# Design review: an antibody Fv against MtmC2

The target is monomethylamine corrinoid protein 2 (MtmC2) from Methanosarcina mazei. Its site combines a hydrophobic helical patch with charged neighbors and acidic loops.

Target sequence: MTNTEIFNKLTNAIVTQDIAGCAKLTQEALDAGISPLDIITKGLSPGMKIIGDKFEAAEIFLPQIMMSGKAMSSAMEILTPELEKTKVEGEEGTGLAITFVAEGDIHDIGHRLVTTMLGANGFDILDLGVDVLNETVIEEAAKRKGQKIILVGSALMTTSMLGQKDLMDRLREENLRDSVKCMFGGAPVSDKWIDEIGADATAENAAEAAKVALNVMK

Starting Fv: VH: QVQLVESGGGVVQPGRSLRLSCAASGFTFSRYGMHWVRQAPGKGLEWVAVISFHGSYKYSVDSVKGRFTISRDNSKNTLFLQMNSLRAEDTAVYYCARYDLYSGYFDSWGQGTTVTVSS VL: QSVLTQPPSVSAAPGQKVTISCSGSSSNIGKNYVYWYQQLPGTAPKLLIYDNNKRPSGIPDRFSGSKSGTSTTLGITGLQTGDEADYYCGAWDSSLSAWVFGGGTKLTVL

Predicted structure:
Amino acid sequence: MTNTEIFNKLTNAIVTQDIAGCAKLTQEALDAGISPLDIITKGLSPGMKIIGDKFEAAEIFLPQIMMSGKAMSSAMEILTPELEKTKVEGEEGTGLAITFVAEGDIHDIGHRLVTTMLGANGFDILDLGVDVLNETVIEEAAKRKGQKIILVGSALMTTSMLGQKDLMDRLREENLRDSVKCMFGGAPVSDKWIDEIGADATAENAAEAAKVALNVMK
Amino acid sequence: QVQLVESGGGVVQPGRSLRLSCAASGFTFSRYGMHWVRQAPGKGLEWVAVISFHGSYKYSVDSVKGRFTISRDNSKNTLFLQMNSLRAEDTAVYYCARYDLYSGYFDSWGQGTTVTVSS
Amino acid sequence: QSVLTQPPSVSAAPGQKVTISCSGSSSNIGKNYVYWYQQLPGTAPKLLIYDNNKRPSGIPDRFSGSKSGTSTTLGITGLQTGDEADYYCGAWDSSLSAWVFGGGTKLTVL
Repeated sequence: MTNTEIFNKLTNAIVTQDIAGCAKLTQEALDAGISPLDIITKGLSPGMKIIGDKFEAAEIFLPQIMMSGKAMSSAMEILTPELEKTKVEGEEGTGLAITFVAEGDIHDIGHRLVTTMLGANGFDILDLGVDVLNETVIEEAAKRKGQKIILVGSALMTTSMLGQKDLMDRLREENLRDSVKCMFGGAPVSDKWIDEIGADATAENAAEAAKVALNVMK
Repeated sequence: QVQLVESGGGVVQPGRSLRLSCAASGFTFSRYGMHWVRQAPGKGLEWVAVISFHGSYKYSVDSVKGRFTISRDNSKNTLFLQMNSLRAEDTAVYYCARYDLYSGYFDSWGQGTTVTVSS
Repeated sequence: QSVLTQPPSVSAAPGQKVTISCSGSSSNIGKNYVYWYQQLPGTAPKLLIYDNNKRPSGIPDRFSGSKSGTSTTLGITGLQTGDEADYYCGAWDSSLSAWVFGGGTKLTVL
């Protein structure tokens, strides 16, 4: 089976909630020498993007997107140990990372991995989870004004990206924008979008996210 | 020690309403999807409804859709089920259940509260 | 009529072993992980087996799960009188978009 065929099957397993098939294909991809990051970015994440688009279009509902999340989770149980073998040493004392998936998104594509990589690179972690209201993010940042903070948000769906702009606007309104660094990622997020909303950075994958976050916090 | 405690059950006539509550403790409530599962007398388990971590998304099975509404108040660690237009077939013990999105199963259940719908 | 099919009852003597079967379809057990629950008389269900064959902390290894095709089996060895309960299999059904359960199997320890 070619790498492209494996990626397409992984994508389809996510989209069809084939949990056992997704786990099996993930192991087969590792056995074929495909890197864990490639499995995530080329196979699994495109599937979650498709599911997010279908949910946004009301073609599927909460249970289907949750079970696609379970398929993703099953794959991540296999991949996380392999990613930990390849990560570079972490440094302590770099600040607090507040990690979250935006309101309107109920799956954490890459979120748990990004959170793990940030912790391994020396960040203290406050993991807010998924479907997180902007009000919650602002409250947690305001409680810790004066601390060295990076907000790390993810989006699966285009409509949840609009919440990133709202968050940046509210941070400015609350006089918190200069108190925090802001990094956003996820399949729909681009460098152009980051510039447009006035955030600090984006990254294409979890390993790069940790490196970019360290650089931003210097 | 996860605890889930249901309340608000009772005996009601068909067409009436009840509101069930589930008080949660021993875990970070806002980090879990929550479900209602019911068990009619002498019968098996029937899944009823689910709500997302912060309540932005909800889903109920067809047999109760339009009549039952699941909701939550994360500031009070409480899950709710508003049951309107109750029918005899809604007679059951109602359990709230904690669901871990990543594990994909119901890992903790309450003791249940009994709803009886009879004339 | 339950979506998943279990025998209504099984029995065995203390110390013996028993298996409880559960049959489904390609849209539930065939695609998805299987879960087993124990329900002691008058109590809430308790998770025994998750993801086909894994045990939560605190569940002794005399409880086991397996899955083949569209069927699953709960195995209990070293039966104790305290194992007398109803046992349910459960799975997500991708066609129904619902969690589905078996009708339950009453285990009697004689």

Binder residues are marked heavy or light and numbered sequentially along each chain; unmarked residues are the target's. Every structure and outcome here is a computational prediction, with nothing measured in a lab. Each step modifies the parent, the best design so far.

## 1. Heavy Tyr59Met, Tyr99Phe, Tyr102Glu; light Trp92Leu

Heavy Tyr59 rests on Phe61 and Pro63, heavy Tyr99 on Met66, and light Trp92 on Pro63 and Met67. Heavy Tyr102 touches Asp108 and Arg112, and its backbone hydrogen-bonds to Ser73.

The modeled complex suggests that these changes greatly loosen binding. No reliable pose emerges; removing several aromatic rings together probably costs too much packing.

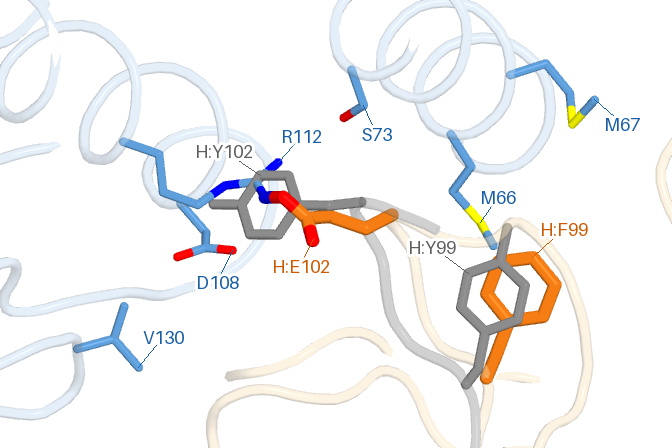
Heavy Tyr102Glu and Tyr99Phe with Met66, Asp108 and Arg112, showing old side chains in gray, new ones in orange and target residues in blue. The close-ups each come from a single predicted structure, whose polar contacts are dashed; the description keeps to bonds found in a majority of the models.

## 2. Heavy Arg31Tyr, Phe53Glu, Tyr57His, Tyr59Val

Heavy Arg31 grazes Asp127 and Leu128, heavy Phe53 meets Val130, and heavy Tyr59 covers Phe61 and Pro63. Heavy Tyr57 lies against Phe55, Leu62 and Ile106 and hydrogen-bonds to the Gly104 backbone.

Of parent and variant, the better predicted binder is the parent, by far. The variant cannot be placed confidently. Smaller side chains may leave hydrophobic surface uncovered, and glutamate may suit the acidic loops poorly.

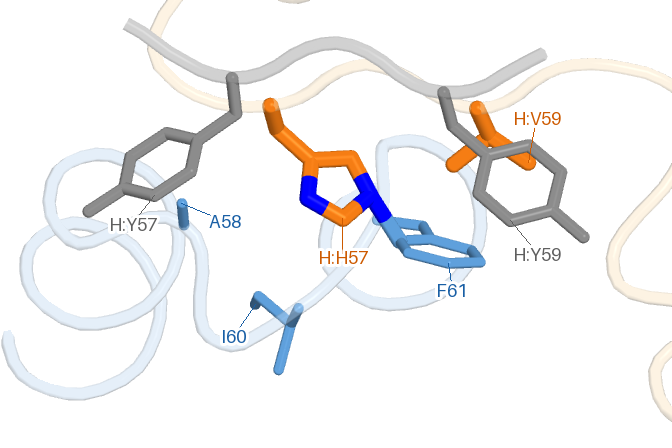
Heavy Tyr57His and Tyr59Val with Ala58, Ile60 and Phe61, the parent overlaid on the new pose.

## 3. Heavy Gly33Ala, Ser56Asp, Tyr105Ala, Ser108Val

Heavy Ser56 brushes Glu103 and Asp131, while the other three make no steady contact. The predicted outcome for binding is an improvement, and the variant becomes the parent.

Heavy Ala33 just reaches Met66, and the other new residues have no steady partner. Light Trp99 gains Pro63 and Met66 and heavy Ser52 gains Leu62, while heavy Phe53 loses Val130 and heavy Tyr57 loses Gly104. The benefit may be indirect, through better seating on the helix.

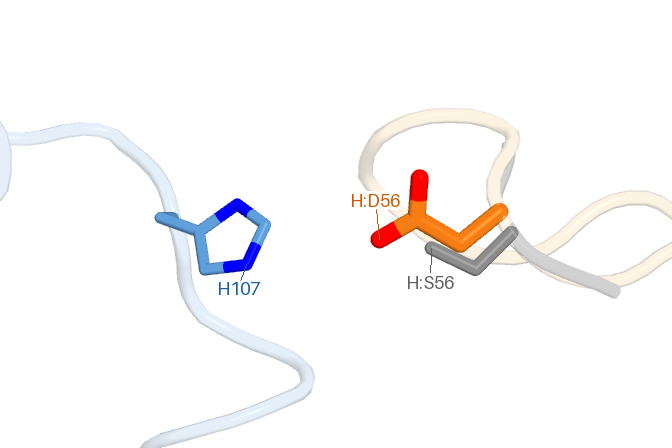
Heavy Ser56Asp with His107, the parent overlaid on the new pose.

## 4. Heavy Asp100Ser, Leu101Phe

In CDR-H3, heavy Asp100 has no steady contact, and heavy Leu101 skims Lys70 and Arg112. With these changes, predicted affinity probably falls, so the parent stays.

Heavy Phe101 fits against Gly69, Lys70, Ser73, His107, Ile109 and Arg112, and light Asp51 nears the like-charged Glu77. The contacts do not readily explain a decline, since packing increases.

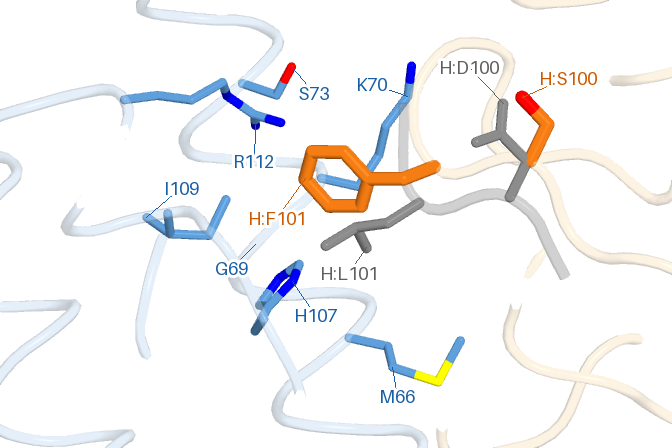
Heavy Leu101Phe and Asp100Ser with Lys70, Ser73, His107 and Arg112.

## 5. Heavy Val50Ile, Asp100Tyr, Leu101Asp

Heavy Val50 in CDR-H2 sits on Leu62 and Met66, and the CDR-H3 pair starts as in step 4. The changes leave the modeled hold looser than the parent's.

Heavy Ile50 trades Met66 for Pro63, heavy Asp101 grazes Asp108, and heavy Tyr100 finds no steady partner. The pose shifts: heavy Trp47 loses Pro63, and heavy Ser52 and Tyr57 lose Leu62. The bulkier isoleucine may displace its neighbors from the helix.

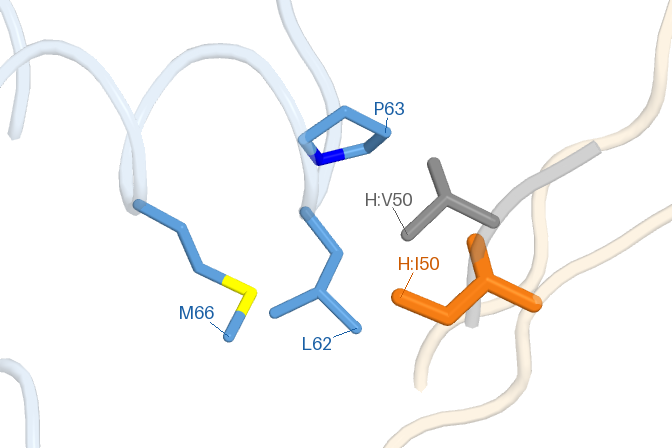
Heavy Val50Ile with Leu62, Pro63 and Met66.

## 6. Heavy Asp100Tyr, Leu101His

Again heavy Asp100 lacks a steady contact and heavy Leu101 lightly touches Lys70 and Arg112. Modeling suggests that the pair loosens binding sharply. Without a trustworthy pose, contacts cannot explain why.

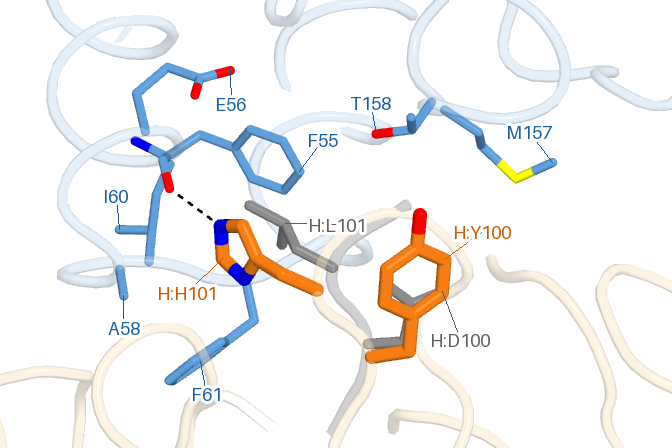
Heavy Leu101His and Asp100Tyr with Phe55, Phe61 and Met157, the parent overlaid on the new pose.

## 7. Heavy Arg31Lys, Ile51Asn, Tyr57Phe, Ser103Glu

Heavy Arg31 hydrogen-bonds to the Val130 backbone, and heavy Tyr57 covers Phe55 and Leu62. Heavy Ile51 brushes Leu62, as heavy Ser103 does Lys70. Of parent and variant, neither is predicted to bind better, and the parent is kept.

Heavy Phe57 retains both partners, suggesting that the ring matters more than the hydroxyl. Heavy Lys31 meets Val130 and Asp131, while heavy Asn51 and Glu103 remain marginal.

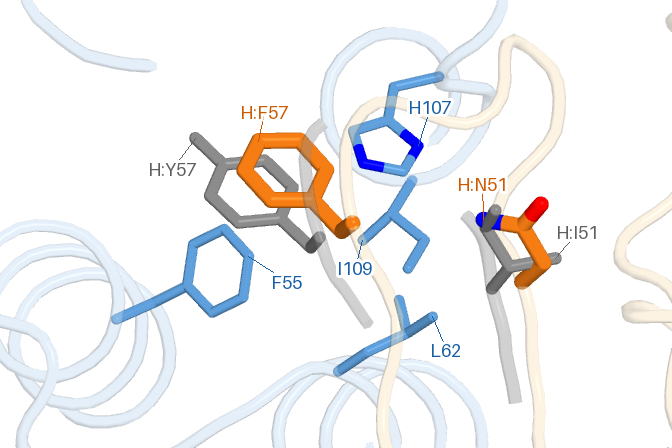
Heavy Tyr57Phe and Ile51Asn with Phe55, Leu62, His107 and Ile109.

## 8. Heavy Arg31Ser, Ala33Val, Asp100Tyr, Leu101Asp; light Gly90Gln

Heavy Arg31 holds Val130, heavy Ala33 just reaches Met66, and heavy Leu101 skims Lys70 and Arg112. Heavy Asp100 and light Gly90 have no steady contact. The computed outcome for binding is an improvement, and all five changes carry forward.

Heavy Val33 presses on Met66 and heavy Asp101 forms a salt bridge with Arg112; the other three lack steady partners. Better hydrophobic fit and charge pairing are plausible reasons, though neither is isolated. The same CDR-H3 pair accompanies a decline in step 5, so the surrounding changes appear to matter.

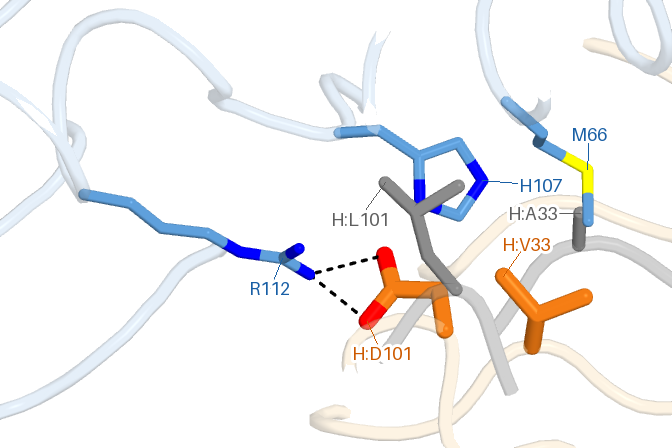
Heavy Leu101Asp and Ala33Val with Met66, His107 and Arg112.

## 9. Heavy Ser30Arg, His54Ser, Gly104Ala

Heavy Ser30 grazes Asp131, and heavy Gly104 has no steady contact. Heavy His54 lies on target Gly104 and hydrogen-bonds to Asp105 and Asp131. Through these changes, predicted affinity holds steady, and the parent stays.

Heavy Arg30 forms a salt bridge with Asp131 and heavy Ala104 meets Lys70, but heavy Ser54 keeps only target Gly104. Gains and losses may cancel.

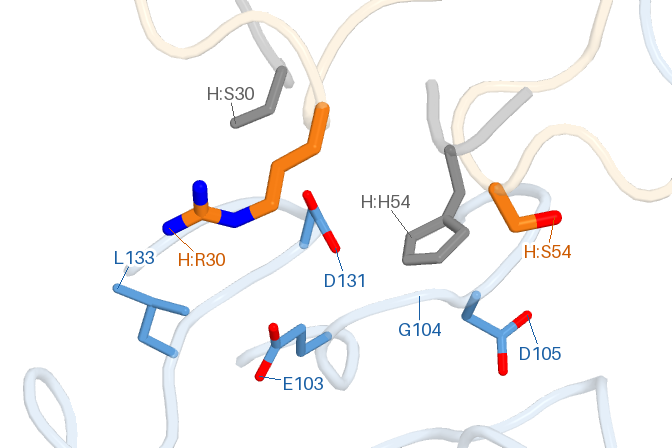
Heavy His54Ser and Ser30Arg with target Gly104, Asp105, Asp131 and Leu133.

## 10. Heavy Ser30Arg

Heavy Ser30 in CDR-H1 only brushes Asp131. Changing it alone leaves the modeled hold as it was, and the change is not kept.

The arginine rests against Asp131 without a salt bridge, and heavy His54 swaps its hydrogen bond to Asp131 for one to the Asp105 backbone. Positive charge here seems to rearrange contacts without net benefit.

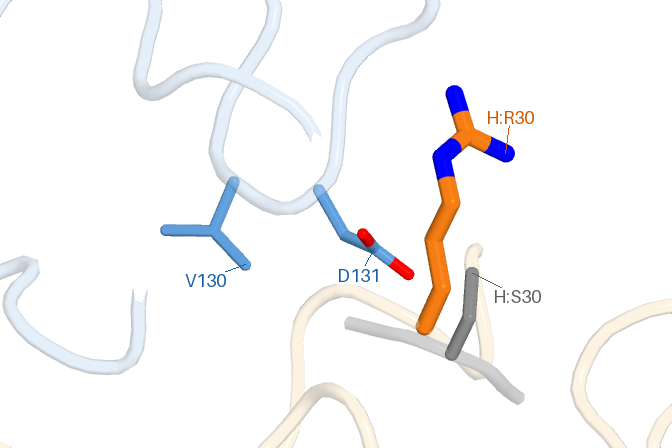
Heavy Ser30Arg with Val130 and Asp131.

## 11. Heavy Gly104Ala; light Trp92Tyr

Heavy Gly104 in CDR-H3 has no steady partner, while light Trp92 in CDR-L3 covers Pro63 and Met67. The modeled complex suggests that the two changes tighten binding, and both carry forward.

The methyl of heavy Ala104 adds packing against Lys70, and light Tyr92 keeps both partners with a smaller ring that may fit better. The alanine also appears in the neutral step 9, and neither change is tested alone.

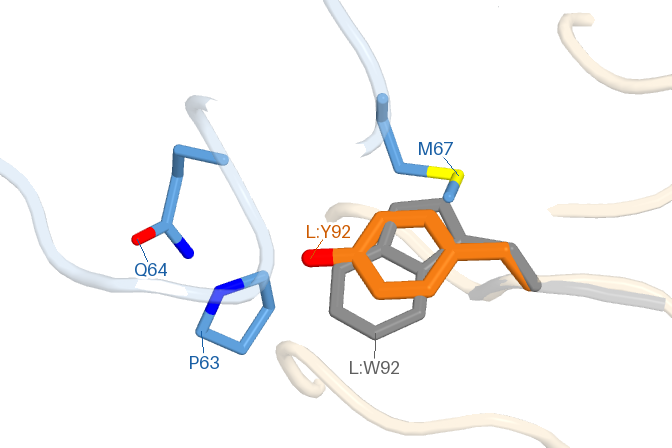
Light Trp92Tyr with Pro63, Gln64 and Met67.

## 12. Heavy His54Phe, Tyr100Trp; light Trp99Asp

Heavy His54 hydrogen-bonds to Asp131 and the backbone of target Gly104. Light Trp99 spans Pro63, Met66 and Met67, and heavy Tyr100 has no steady contact.

The better predicted binder is the parent, by a wide margin. The new pose is unreliable, but the chemistry suggests two costs: phenylalanine cannot make histidine's side-chain hydrogen bonds, and aspartate would face a hydrophobic patch.

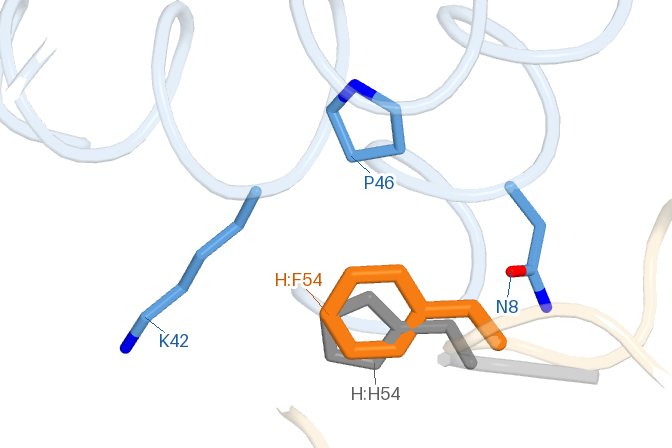
Heavy His54Phe with Asn8, Lys42 and Pro46, the parent overlaid on the new pose.

## 13. Heavy Ser31Arg, Asp56Ser; light Tyr92Trp

These changes restore starting residues. Heavy Ser31 grazes Val130, heavy Asp56 grazes target Gly104, and light Tyr92 covers Pro63 and Met67. The predicted outcome for binding is a decline.

Neither restored heavy residue makes steady contact, and light Trp92 keeps the same partners. The pose shifts, and light Lys31 loses its hydrogen bond to the Thr16 backbone, perhaps reflecting poorer seating of the light chain.

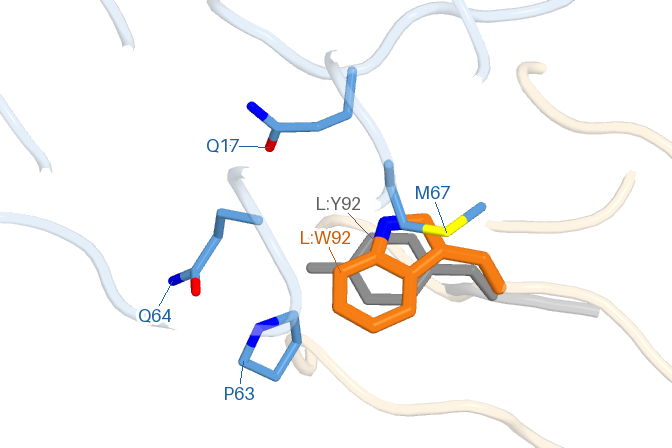
Light Tyr92Trp with Gln17, Pro63, Gln64 and Met67.

## 14. Heavy Phe53Tyr; light Tyr92Trp

Heavy Phe53 in CDR-H2 leans on Ile106, and light Tyr92 on Pro63 and Met67. With both changed, predicted affinity falls.

Heavy Tyr53 extends along Ile106 to Ile109 and hydrogen-bonds to His107, and light Trp92 retains both partners. However, heavy Tyr102 loses Arg112, and light Lys31 again loses Thr16. The tryptophan shared with step 13 is a likely cause, though unproven.

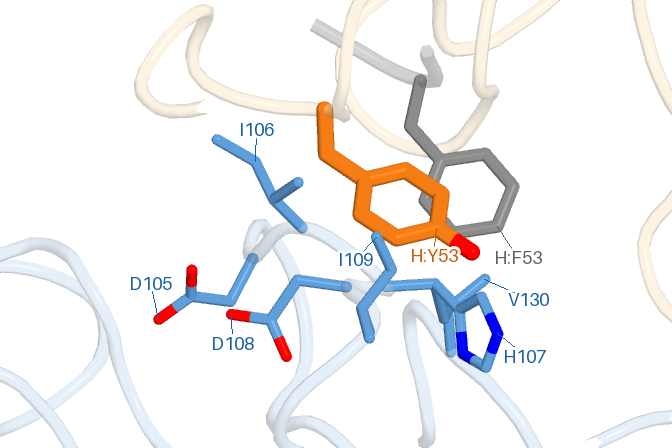
Heavy Phe53Tyr with Ile106, His107, Asp108 and Ile109.

## The resulting design

The best design comes from step 11: VH: QVQLVESGGGVVQPGRSLRLSCAASGFTFSSYVMHWVRQAPGKGLEWVAVISFHGDYKYSVDSVKGRFTISRDNSKNTLFLQMNSLRAEDTAVYYCARYYDYSAAFDVWGQGTTVTVSS VL: QSVLTQPPSVSAAPGQKVTISCSGSSSNIGKNYVYWYQQLPGTAPKLLIYDNNKRPSGIPDRFSGSKSGTSTTLGITGLQTGDEADYYCQAYDSSLSAWVFGGGTKLTVL

It carries heavy Arg31Ser, Gly33Val, Ser56Asp, Asp100Tyr, Leu101Asp, Gly104Ala, Tyr105Ala and Ser108Val, plus light Gly90Gln and Trp92Tyr. It is predicted to bind far better than the start, with moderate confidence in the interface.

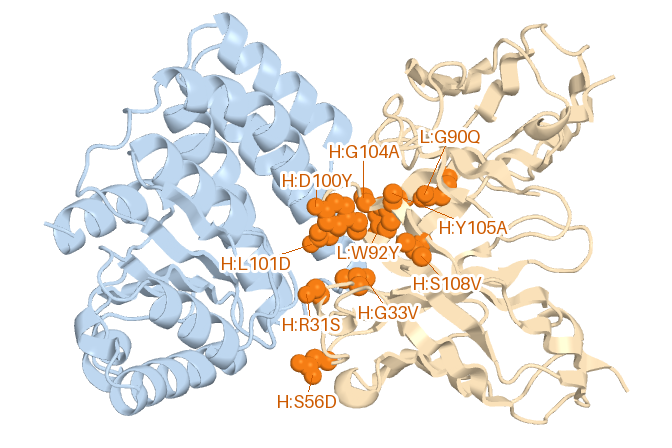
The final complex, with the target pale blue, the binder pale orange and side chains that differ from the start as orange spheres.

## What this target wants

The predictions favor aromatic cover over the hydrophobic patch: heavy Tyr57 on Phe55 and Leu62, heavy Tyr59 on Phe61 and Pro63, heavy Tyr99 on Met66, and light Tyr92 and Trp99 on Pro63 and Met67. Phenylalanine appears tolerated at heavy 57, and tyrosine seems preferable to tryptophan at light 92. Compact hydrophobic residues fill the gaps, with heavy Val33 and Val50 on Met66 and heavy Ala104 on Lys70.

At the rim, the favored design supplies polar partners: heavy His54 for target Gly104 and Asp131, light Lys31 for the backbone at Thr16, Ile19 and Ala20, light Asp51 for Lys70, and light Lys54 for Glu77. Heavy Asp101 is less certain, because the final model places it near the like-charged Asp108 without its Arg112 salt bridge.

The predictions disfavor combinations that strip several interface aromatics, put charge against the methionines or enlarge heavy 50. Variants with a ring at heavy 101 bring no gain, and extra contacts alone do not ensure tighter predicted binding.